Researcher: The target is large ribosomal subunit protein bL21c.

Target sequence: MKYAIVEISGRQFWVETGKYYDFNRIPTKLGQEIILNRVLLVNNDGEVLVGKPYLDTVKIKGKVLEHRRGKKTIVYKMRPKKKTRKKQGHRQELTRILIEDITIK

Starting binder: GEDEEFEKLLVKELKKAFREAKAAIKEMGDDDDEESEKERKKIFFGYFLRVQRRFQPEMSDDHFKLFQRLLRKYMKMVFGNQ

Structure prediction before any mutation:
């Protein structure tokens, strides 16, 4: 099983070739190729390599599929003495990227 | 020597990361689908990557080899051959 852990905007993401993932919005054009080069770790069929802190021998090519907003999230807060829940909506801005290739040099 | 003392500290912190990662994974439950297993592995790696980042400025190439060897060992103990 081949996968990598990448760092984007301080968050860690599991990525595999041929799958798409939603990241925090990246200011890129649709269809544009991007390189994810902050690779923290790669596993290639059980052989795990860890970066110092990034693996410069691993390149991950992705393609921007769309920019989207996440699902509306309802946050409930319990308030003492009021016995009511406060409803709060939130939608994060996301960029969907297809992972096309994970190259280990 | 000082290298031996650094190695002992690194190993101690890796053992601590292993215990904490196991506890965190146990709290996630025992769902056996592929996505749950990936999330458990991601959580597991997070604990070890935090140790790596903390010690990275002082780590030699041999220390990184030790780190990777122990990480692989602990992965097998928790996830088997996955």
């Amino acid at each position: 099983m081949k996968y990598a852990i990448v760092e984007i905007s301080g968050r860690q993401f599991w990525v595999e070739t041929g799958k798409y993932y939603d990241f925090n919005r990246i200011p890129t054009k649709l269809g544009q190729e991007i390189i994810l080069n902050r690779v923290l770790l790669v596993n290639n069929d059980g052989e795990v390599l860890v970066g110092k802190p990034y693996l410069d021998t691993v390149k991950i090519k992705g393609k921007v599929l769309e920019h989207r907003r996440g699902k509306k999230t309802i946050v409930y807060k319990m308030r003492p003495k009021k016995k009511t829940r406060k409803k709060q909506g939130h939608r994060q801005e996301l960029t969907r990227i297809l992972i096309e290739d994970i190259t280990i040099k | 020597g000082e290298d031996e003392e650094f190695e002992k500290l690194l190993v101690k912190e890796l053992k601590k990361a292993f215990r904490e990662a196991k506890a965190a994974i146990k709290e996630m439950g025992d769902d056996d689908d592929e996505e749950s297993e990936k999330e458990r592995k991601k959580i597991f790696f997070g604990y070890f990557l935090r140790v790596q980042r903390r010690f990275q400025p002082e780590m030699s190439d041999d220390h990184f080899k030790l780190f990777q060897r122990l990480l692989r060992k602990y992965m097998k103990m928790v996830f088997g051959n996955q």

All structures and outcomes discussed here are computed predictions, with no experimental measurement behind them.

The first design is K42M. The binder's Lys42, in helix 2, lies against target Trp14 and hydrogen-bonds to the backbone of target Gln12. In which direction does the mutation push predicted binding?

Modeller: Upward, and this design becomes the parent. Met42 gives up the hydrogen bond but nestles among target Ile5, Gln12, Phe13 and Trp14. A flexible, nonpolar chain probably suits this largely hydrophobic patch. Binder Glu34 also gains a salt bridge to target Lys19.

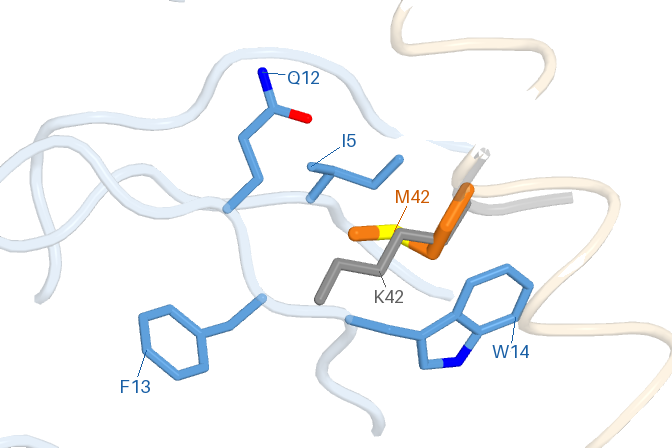
K42M is shown with the old side chain in gray, the new one in orange, and target Ile5, Gln12, Phe13 and Trp14 in blue. Here and below, any dashes link polar atoms that lie close in one sampled model; a bond that most other predictions lack is treated as absent in the text.

Researcher: In R53T+R72Y, the binder's Arg53 in helix 2 starts out salt-bridged to target Glu7, and its Arg72 in helix 3 hydrogen-bonded to the backbone of target Val48. Is this variant expected to bind less or more avidly than the parent?

Modeller: Far less avidly, by prediction. Thr53 has no lasting contact, and Tyr72 rests against target Gly46. Losing the polar links is the likely cost, though this design cannot apportion it between the mutations.

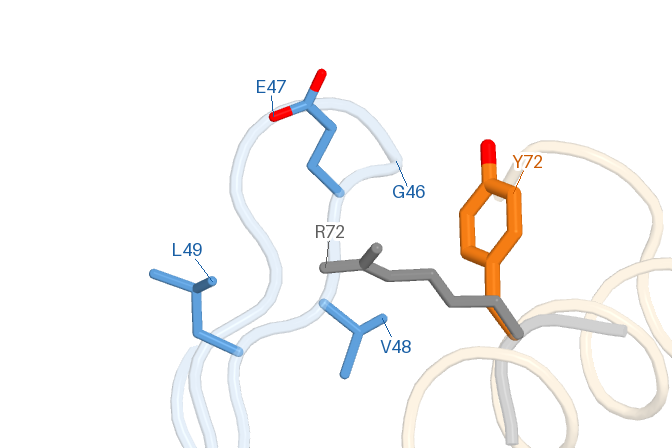
R72Y is shown with target Gly46, Glu47, Val48 and Leu49.

Researcher: Binder Lys38, in helix 2, touches target Trp14 and pairs with target Glu16, close to the like charge of target Lys19. Is K38R deleterious to modelled binding?

Modeller: No, it is about neutral, and the parent keeps lysine. Arg38 stays against Trp14 and near Lys19 but loses the salt bridge, which suggests that this pairing contributes little.

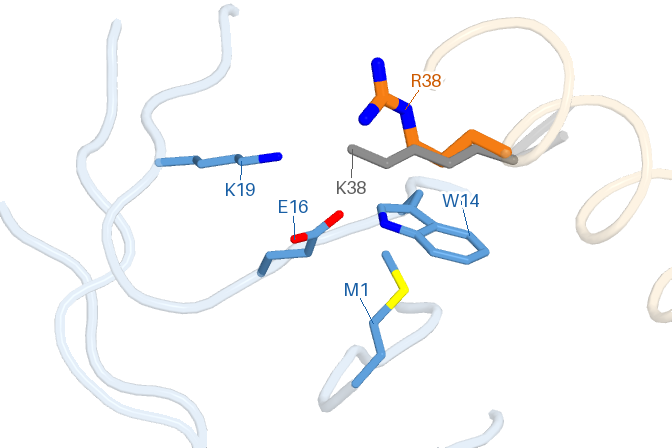
K38R is shown with target Met1, Trp14, Glu16 and Lys19.

Researcher: Binder Phe45, in helix 2, sits on target Tyr3, Ile5 and Leu41, while binder Phe64, in helix 3, leans on target Lys52. Which way does F45S+F64D move predicted binding?

Modeller: Steeply downward, so it is dropped. The binder can no longer be placed reliably on the target. Exchanging aromatic rings for small polar groups presumably strips away nonpolar contact, but either mutation, or both, could be responsible.

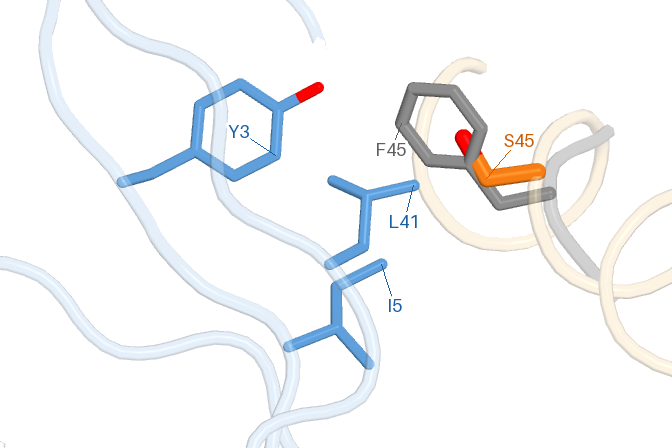
F45S is shown with target Tyr3, Ile5 and Leu41.

Researcher: D33S changes a binder loop aspartate that has no persistent contact with the target. Is the variant predicted to bind less or more avidly?

Modeller: About equally, so the parent stands. Ser33 does not engage the target either, which probably explains the indifference.

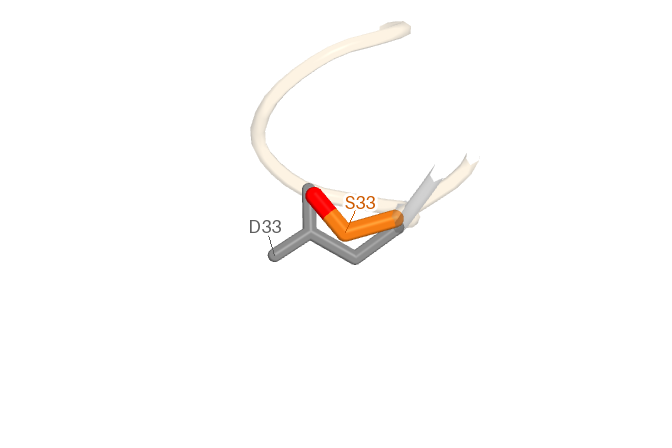
D33S is shown, with no target residue near enough to draw.

Researcher: M42L replaces the binder methionine lying among target Ile5, Gln12, Phe13 and Trp14. Is it deleterious to computed binding?

Modeller: Yes, and methionine stays. Leu42 keeps the other neighbours but misses Phe13. Contacts also shift elsewhere: binder Phe45 trades target Tyr3 for Leu40, for instance, and binder Leu71 replaces Phe67 against target Val50. Hydrophobicity alone seems insufficient, and branched leucine may fit less well than methionine's longer chain.

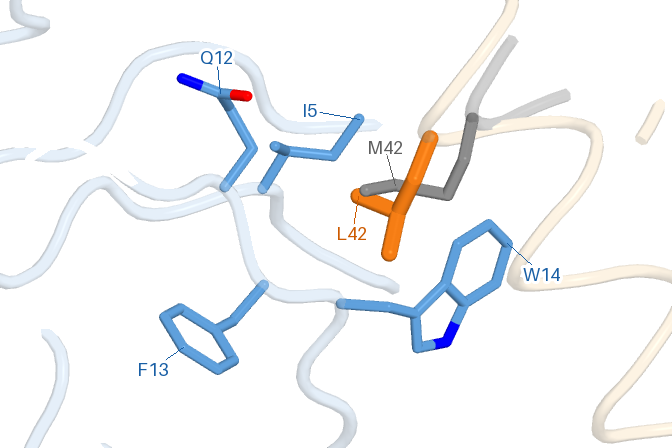
M42L is shown with target Ile5, Gln12, Phe13 and Trp14.

Researcher: R53N on its own removes the binder arginine that pairs with target Glu7. In which direction does it push predicted binding?

Modeller: Downward, so Arg53 is retained. Asn53 finds no stable partner, and a new backbone hydrogen bond from binder Gln82 to target Asn43 does not compensate. A short, neutral amide apparently cannot stand in for a long, positive side chain here.

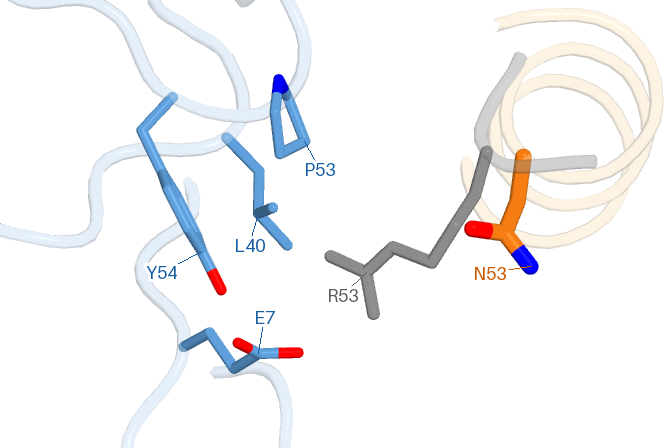
R53N is shown with target Glu7, Leu40, Pro53 and Tyr54.

Researcher: M42S puts serine where binder Met42 spans target Ile5, Gln12, Phe13 and Trp14. Should we expect it to bind less or more avidly than the parent?

Modeller: Much less avidly in the prediction, and it is discarded. No trustworthy bound arrangement emerges, so there are no new contacts to describe. Serine is probably too small and polar to cover the patch.

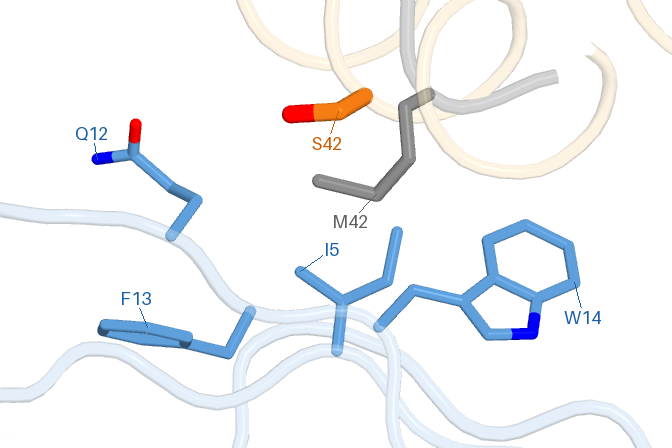
M42S is shown with target Ile5, Gln12, Phe13 and Trp14.

Researcher: K41M+G46L alters the binder's helix 2, where Lys41 touches target Trp14 and Gly46 has no regular partner. Is the pair deleterious to modelled binding?

Modeller: No, it is roughly neutral and is not carried forward. Met41 touches target Tyr3 as well as Trp14, and Leu46 reaches target Gln12, while binder Glu34 loses its bridge to target Lys19. The changes may offset each other, or the added contacts may be worth little.

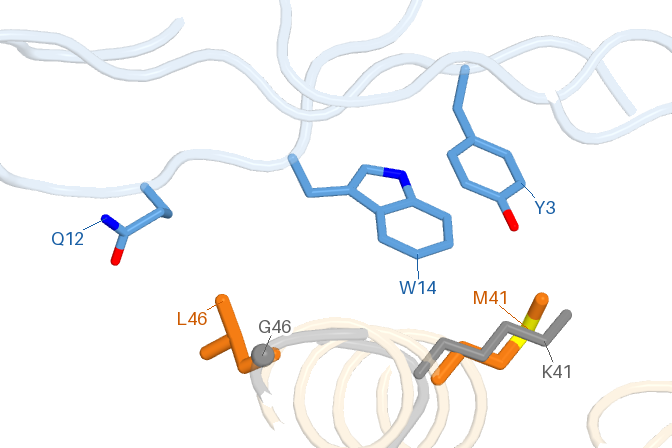
K41M+G46L is shown with target Tyr3, Gln12 and Trp14.

Researcher: With M42R, arginine takes over from the binder methionine on target Ile5, Gln12, Phe13 and Trp14. Where does that send predicted binding?

Modeller: Far downward, leaving the parent unchanged. Arg42 touches only Trp14. It has ample length, but its charged tip is probably costly to bury among nonpolar groups.

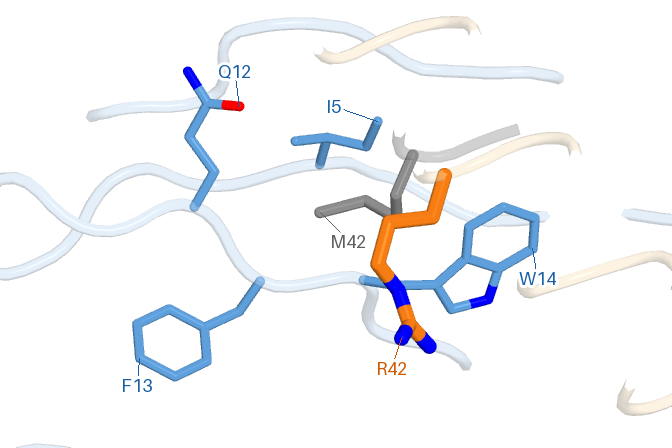
M42R is shown with target Ile5, Gln12, Phe13 and Trp14.

Researcher: M42Q offers that same target patch a side chain close to methionine in size. Is this variant computed to bind less or more avidly?

Modeller: Far less, so Met42 remains. Binder Gln42 also holds on to target Trp14 alone. Taken with leucine, this suggests that the site needs both methionine's shape and its nonpolar character.

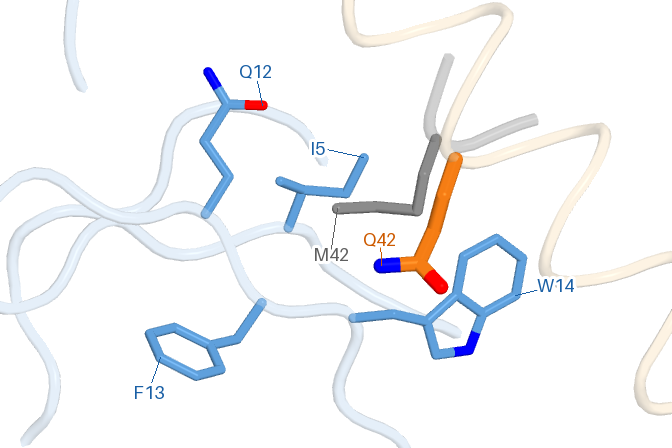
M42Q is shown with target Ile5, Gln12, Phe13 and Trp14.

Researcher: Binder Gln52, in helix 2, hydrogen-bonds to the backbone of Gly51 in a target loop. Is Q52K deleterious to predicted binding?

Modeller: No, it is advantageous, and it joins K42M in the parent. The binder's new Lys52 lies against target Val50 and hydrogen-bonds to the backbones of target Gly51 and Pro53. Its amino group likely suits the loop's carbonyl oxygens, while its hydrocarbon stem covers the valine. Binder Leu49 also gains contact with target Leu41, and binder Arg72 settles against target Val48.

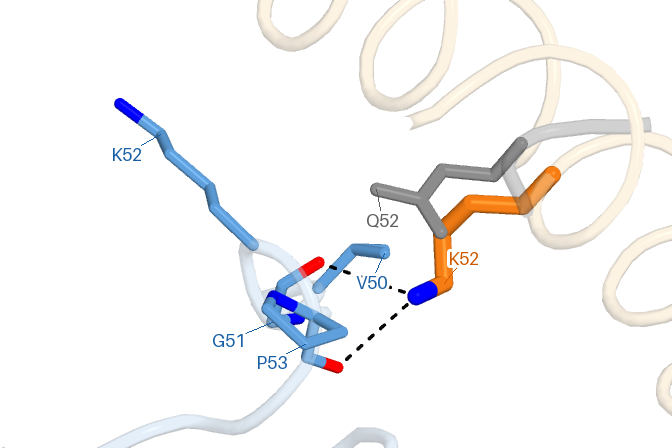
Q52K is shown with target Val50, Gly51, Lys52 and Pro53.

Researcher: Binder Met75, in helix 3, rests on target Val48. In which direction does M75Y push modelled binding?

Modeller: Nowhere much; it stays put, and so does the parent. Tyr75 hydrogen-bonds to target Asn43 instead, and binder Phe45 picks up contact with Val48. It looks like an even exchange.

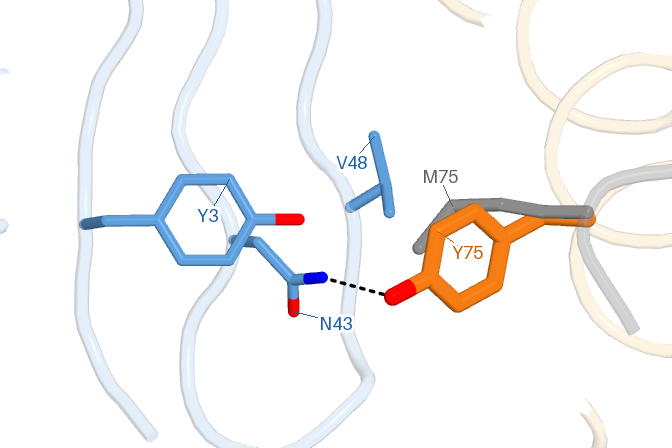
M75Y is shown with target Tyr3, Asn43 and Val48.

Researcher: R53Q+L71F changes binder Arg53, the partner of target Glu7, and binder Leu71 in helix 3, which only grazes target Val48 and Val50. Is the variant expected to bind less or more avidly?

Modeller: Less, and neither mutation is kept. Phe71 makes fuller contact, with target Leu41, Val48 and Val50, but Gln53 loses the salt bridge. Among other shifts, binder Leu49 leaves target Leu40 and Leu41. The decline agrees with R53N, although the larger ring may also disturb its neighbours.

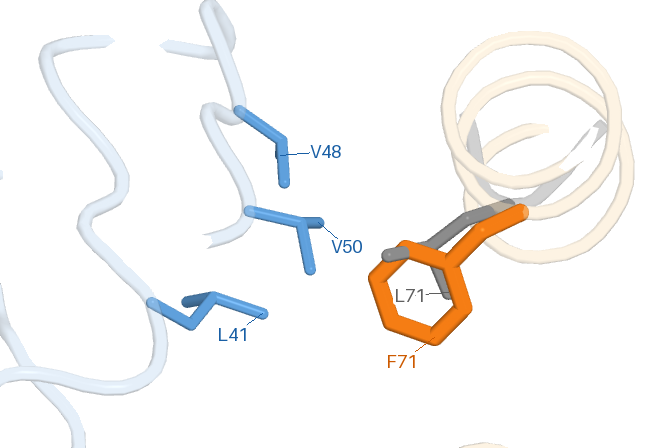
L71F is shown with target Leu41, Val48 and Val50.

Researcher: F64R replaces the binder ring lying against the target's Lys52. Is it deleterious to computed binding?

Modeller: Yes, severely, so it is rejected. Arg64 merely brushes target Val50, Gly51 and Lys52, and the binder's own Lys52 loses its hydrogen bond to target Pro53. A ring probably suits the target lysine's hydrocarbon stem, whereas another positive charge may be repelled.

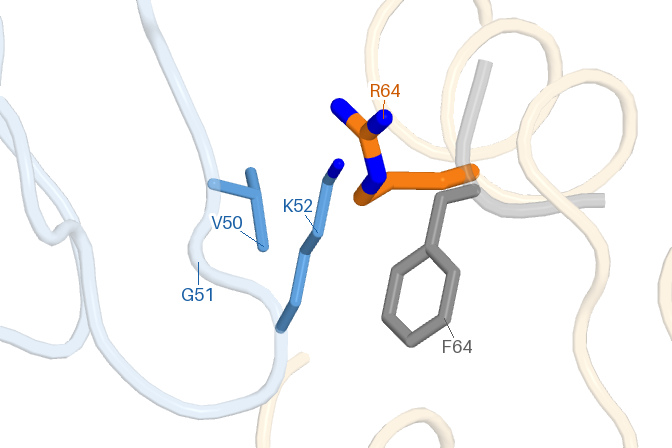
F64R is shown with target Val50, Gly51 and Lys52.

Researcher: F45H+F64Y changes binder Phe45, on target Tyr3, Ile5 and Leu41, and binder Phe64, on target Lys52. Which way does predicted binding go?

Modeller: Upward, and both mutations enter the parent. His45 preserves those contacts and adds a hydrogen bond to Tyr3, while Tyr64 stays on the lysine. Binder Lys38 gains target Met1, binder Leu71 replaces Met75 on target Val48, and the binder's Gln82 backbone bonds to target Asn43. Keeping rings while adding polarity may be what helps, but neither mutation can be credited alone.

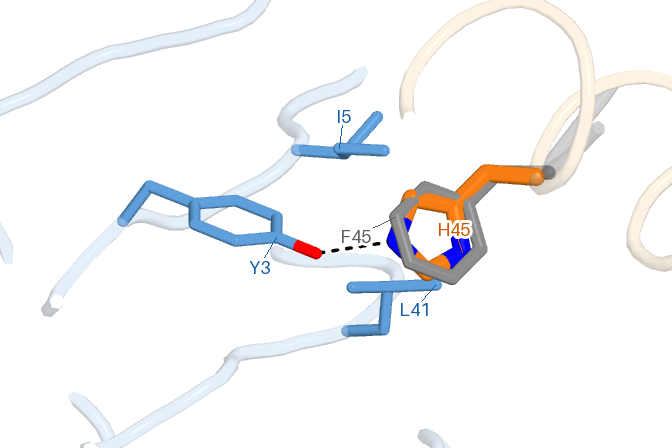
F45H is shown with target Tyr3, Ile5 and Leu41.

Researcher: Binder Glu39, in helix 2, makes no sustained contact with the target. Is E39A deleterious to modelled binding?

Modeller: No, it is essentially neutral, and the parent keeps glutamate. Ala39 is likewise unengaged, so this position probably matters little to the interface.

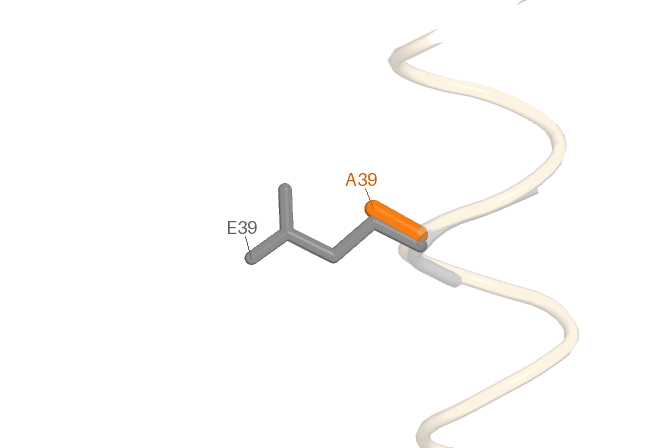
E39A is shown, with no target residue near enough to draw.

Researcher: Which design is best overall?

Modeller: The one carrying K42M+F45H+Q52K+F64Y. It is predicted to bind far better than the starting design, with a confidently modelled interface.

Final binder: GEDEEFEKLLVKELKKAFREAKAAIKEMGDDDDEESEKERKMIFHGYFLRVKRRFQPEMSDDHYKLFQRLLRKYMKMVFGNQ

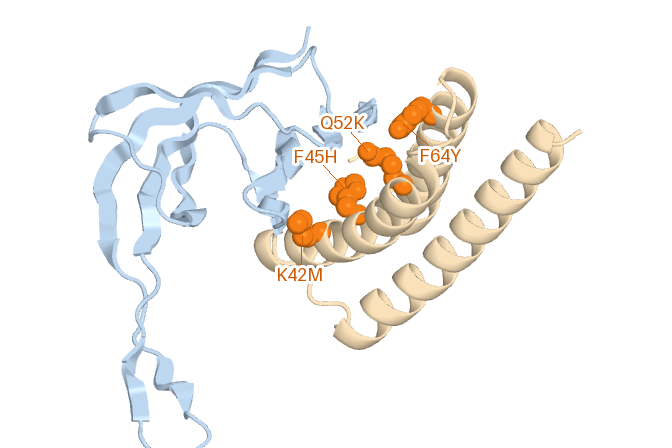
The final complex is shown with the target in pale blue, the binder in pale orange, and side chains that differ from the start as orange spheres.

Researcher: What does this target want from a binder?

Modeller: The predictions favor nonpolar coverage of its strands, supported by specific polar links. On binder helix 2, they favor flexible, nonpolar methionine at 42, against target Ile5, Gln12, Phe13 and Trp14, and a ring at 45, over target Tyr3, Ile5 and Leu41. They also favor long, positive side chains further along: lysine at 52 for the target's loop backbone and arginine at 53 for target Glu7.

On helix 3, they favor an aromatic residue at 64 against target Lys52, with binder His45 and Tyr64 supported only as a pair. Binder Asp61 pairs with that same lysine, and binder Gln68 and Arg72 bond to the backbones of target Val50 and Val48, though no design isolates their contributions.

The mutations at binder positions 33, 38, 39, 41, 46 and 75 make little predicted difference, even where they add contacts. The predictions argue against leucine or polar and charged residues at 42, shorter neutral residues at 53, arginine at 64, and replacing the rings at 45 and 64 together with small polar side chains.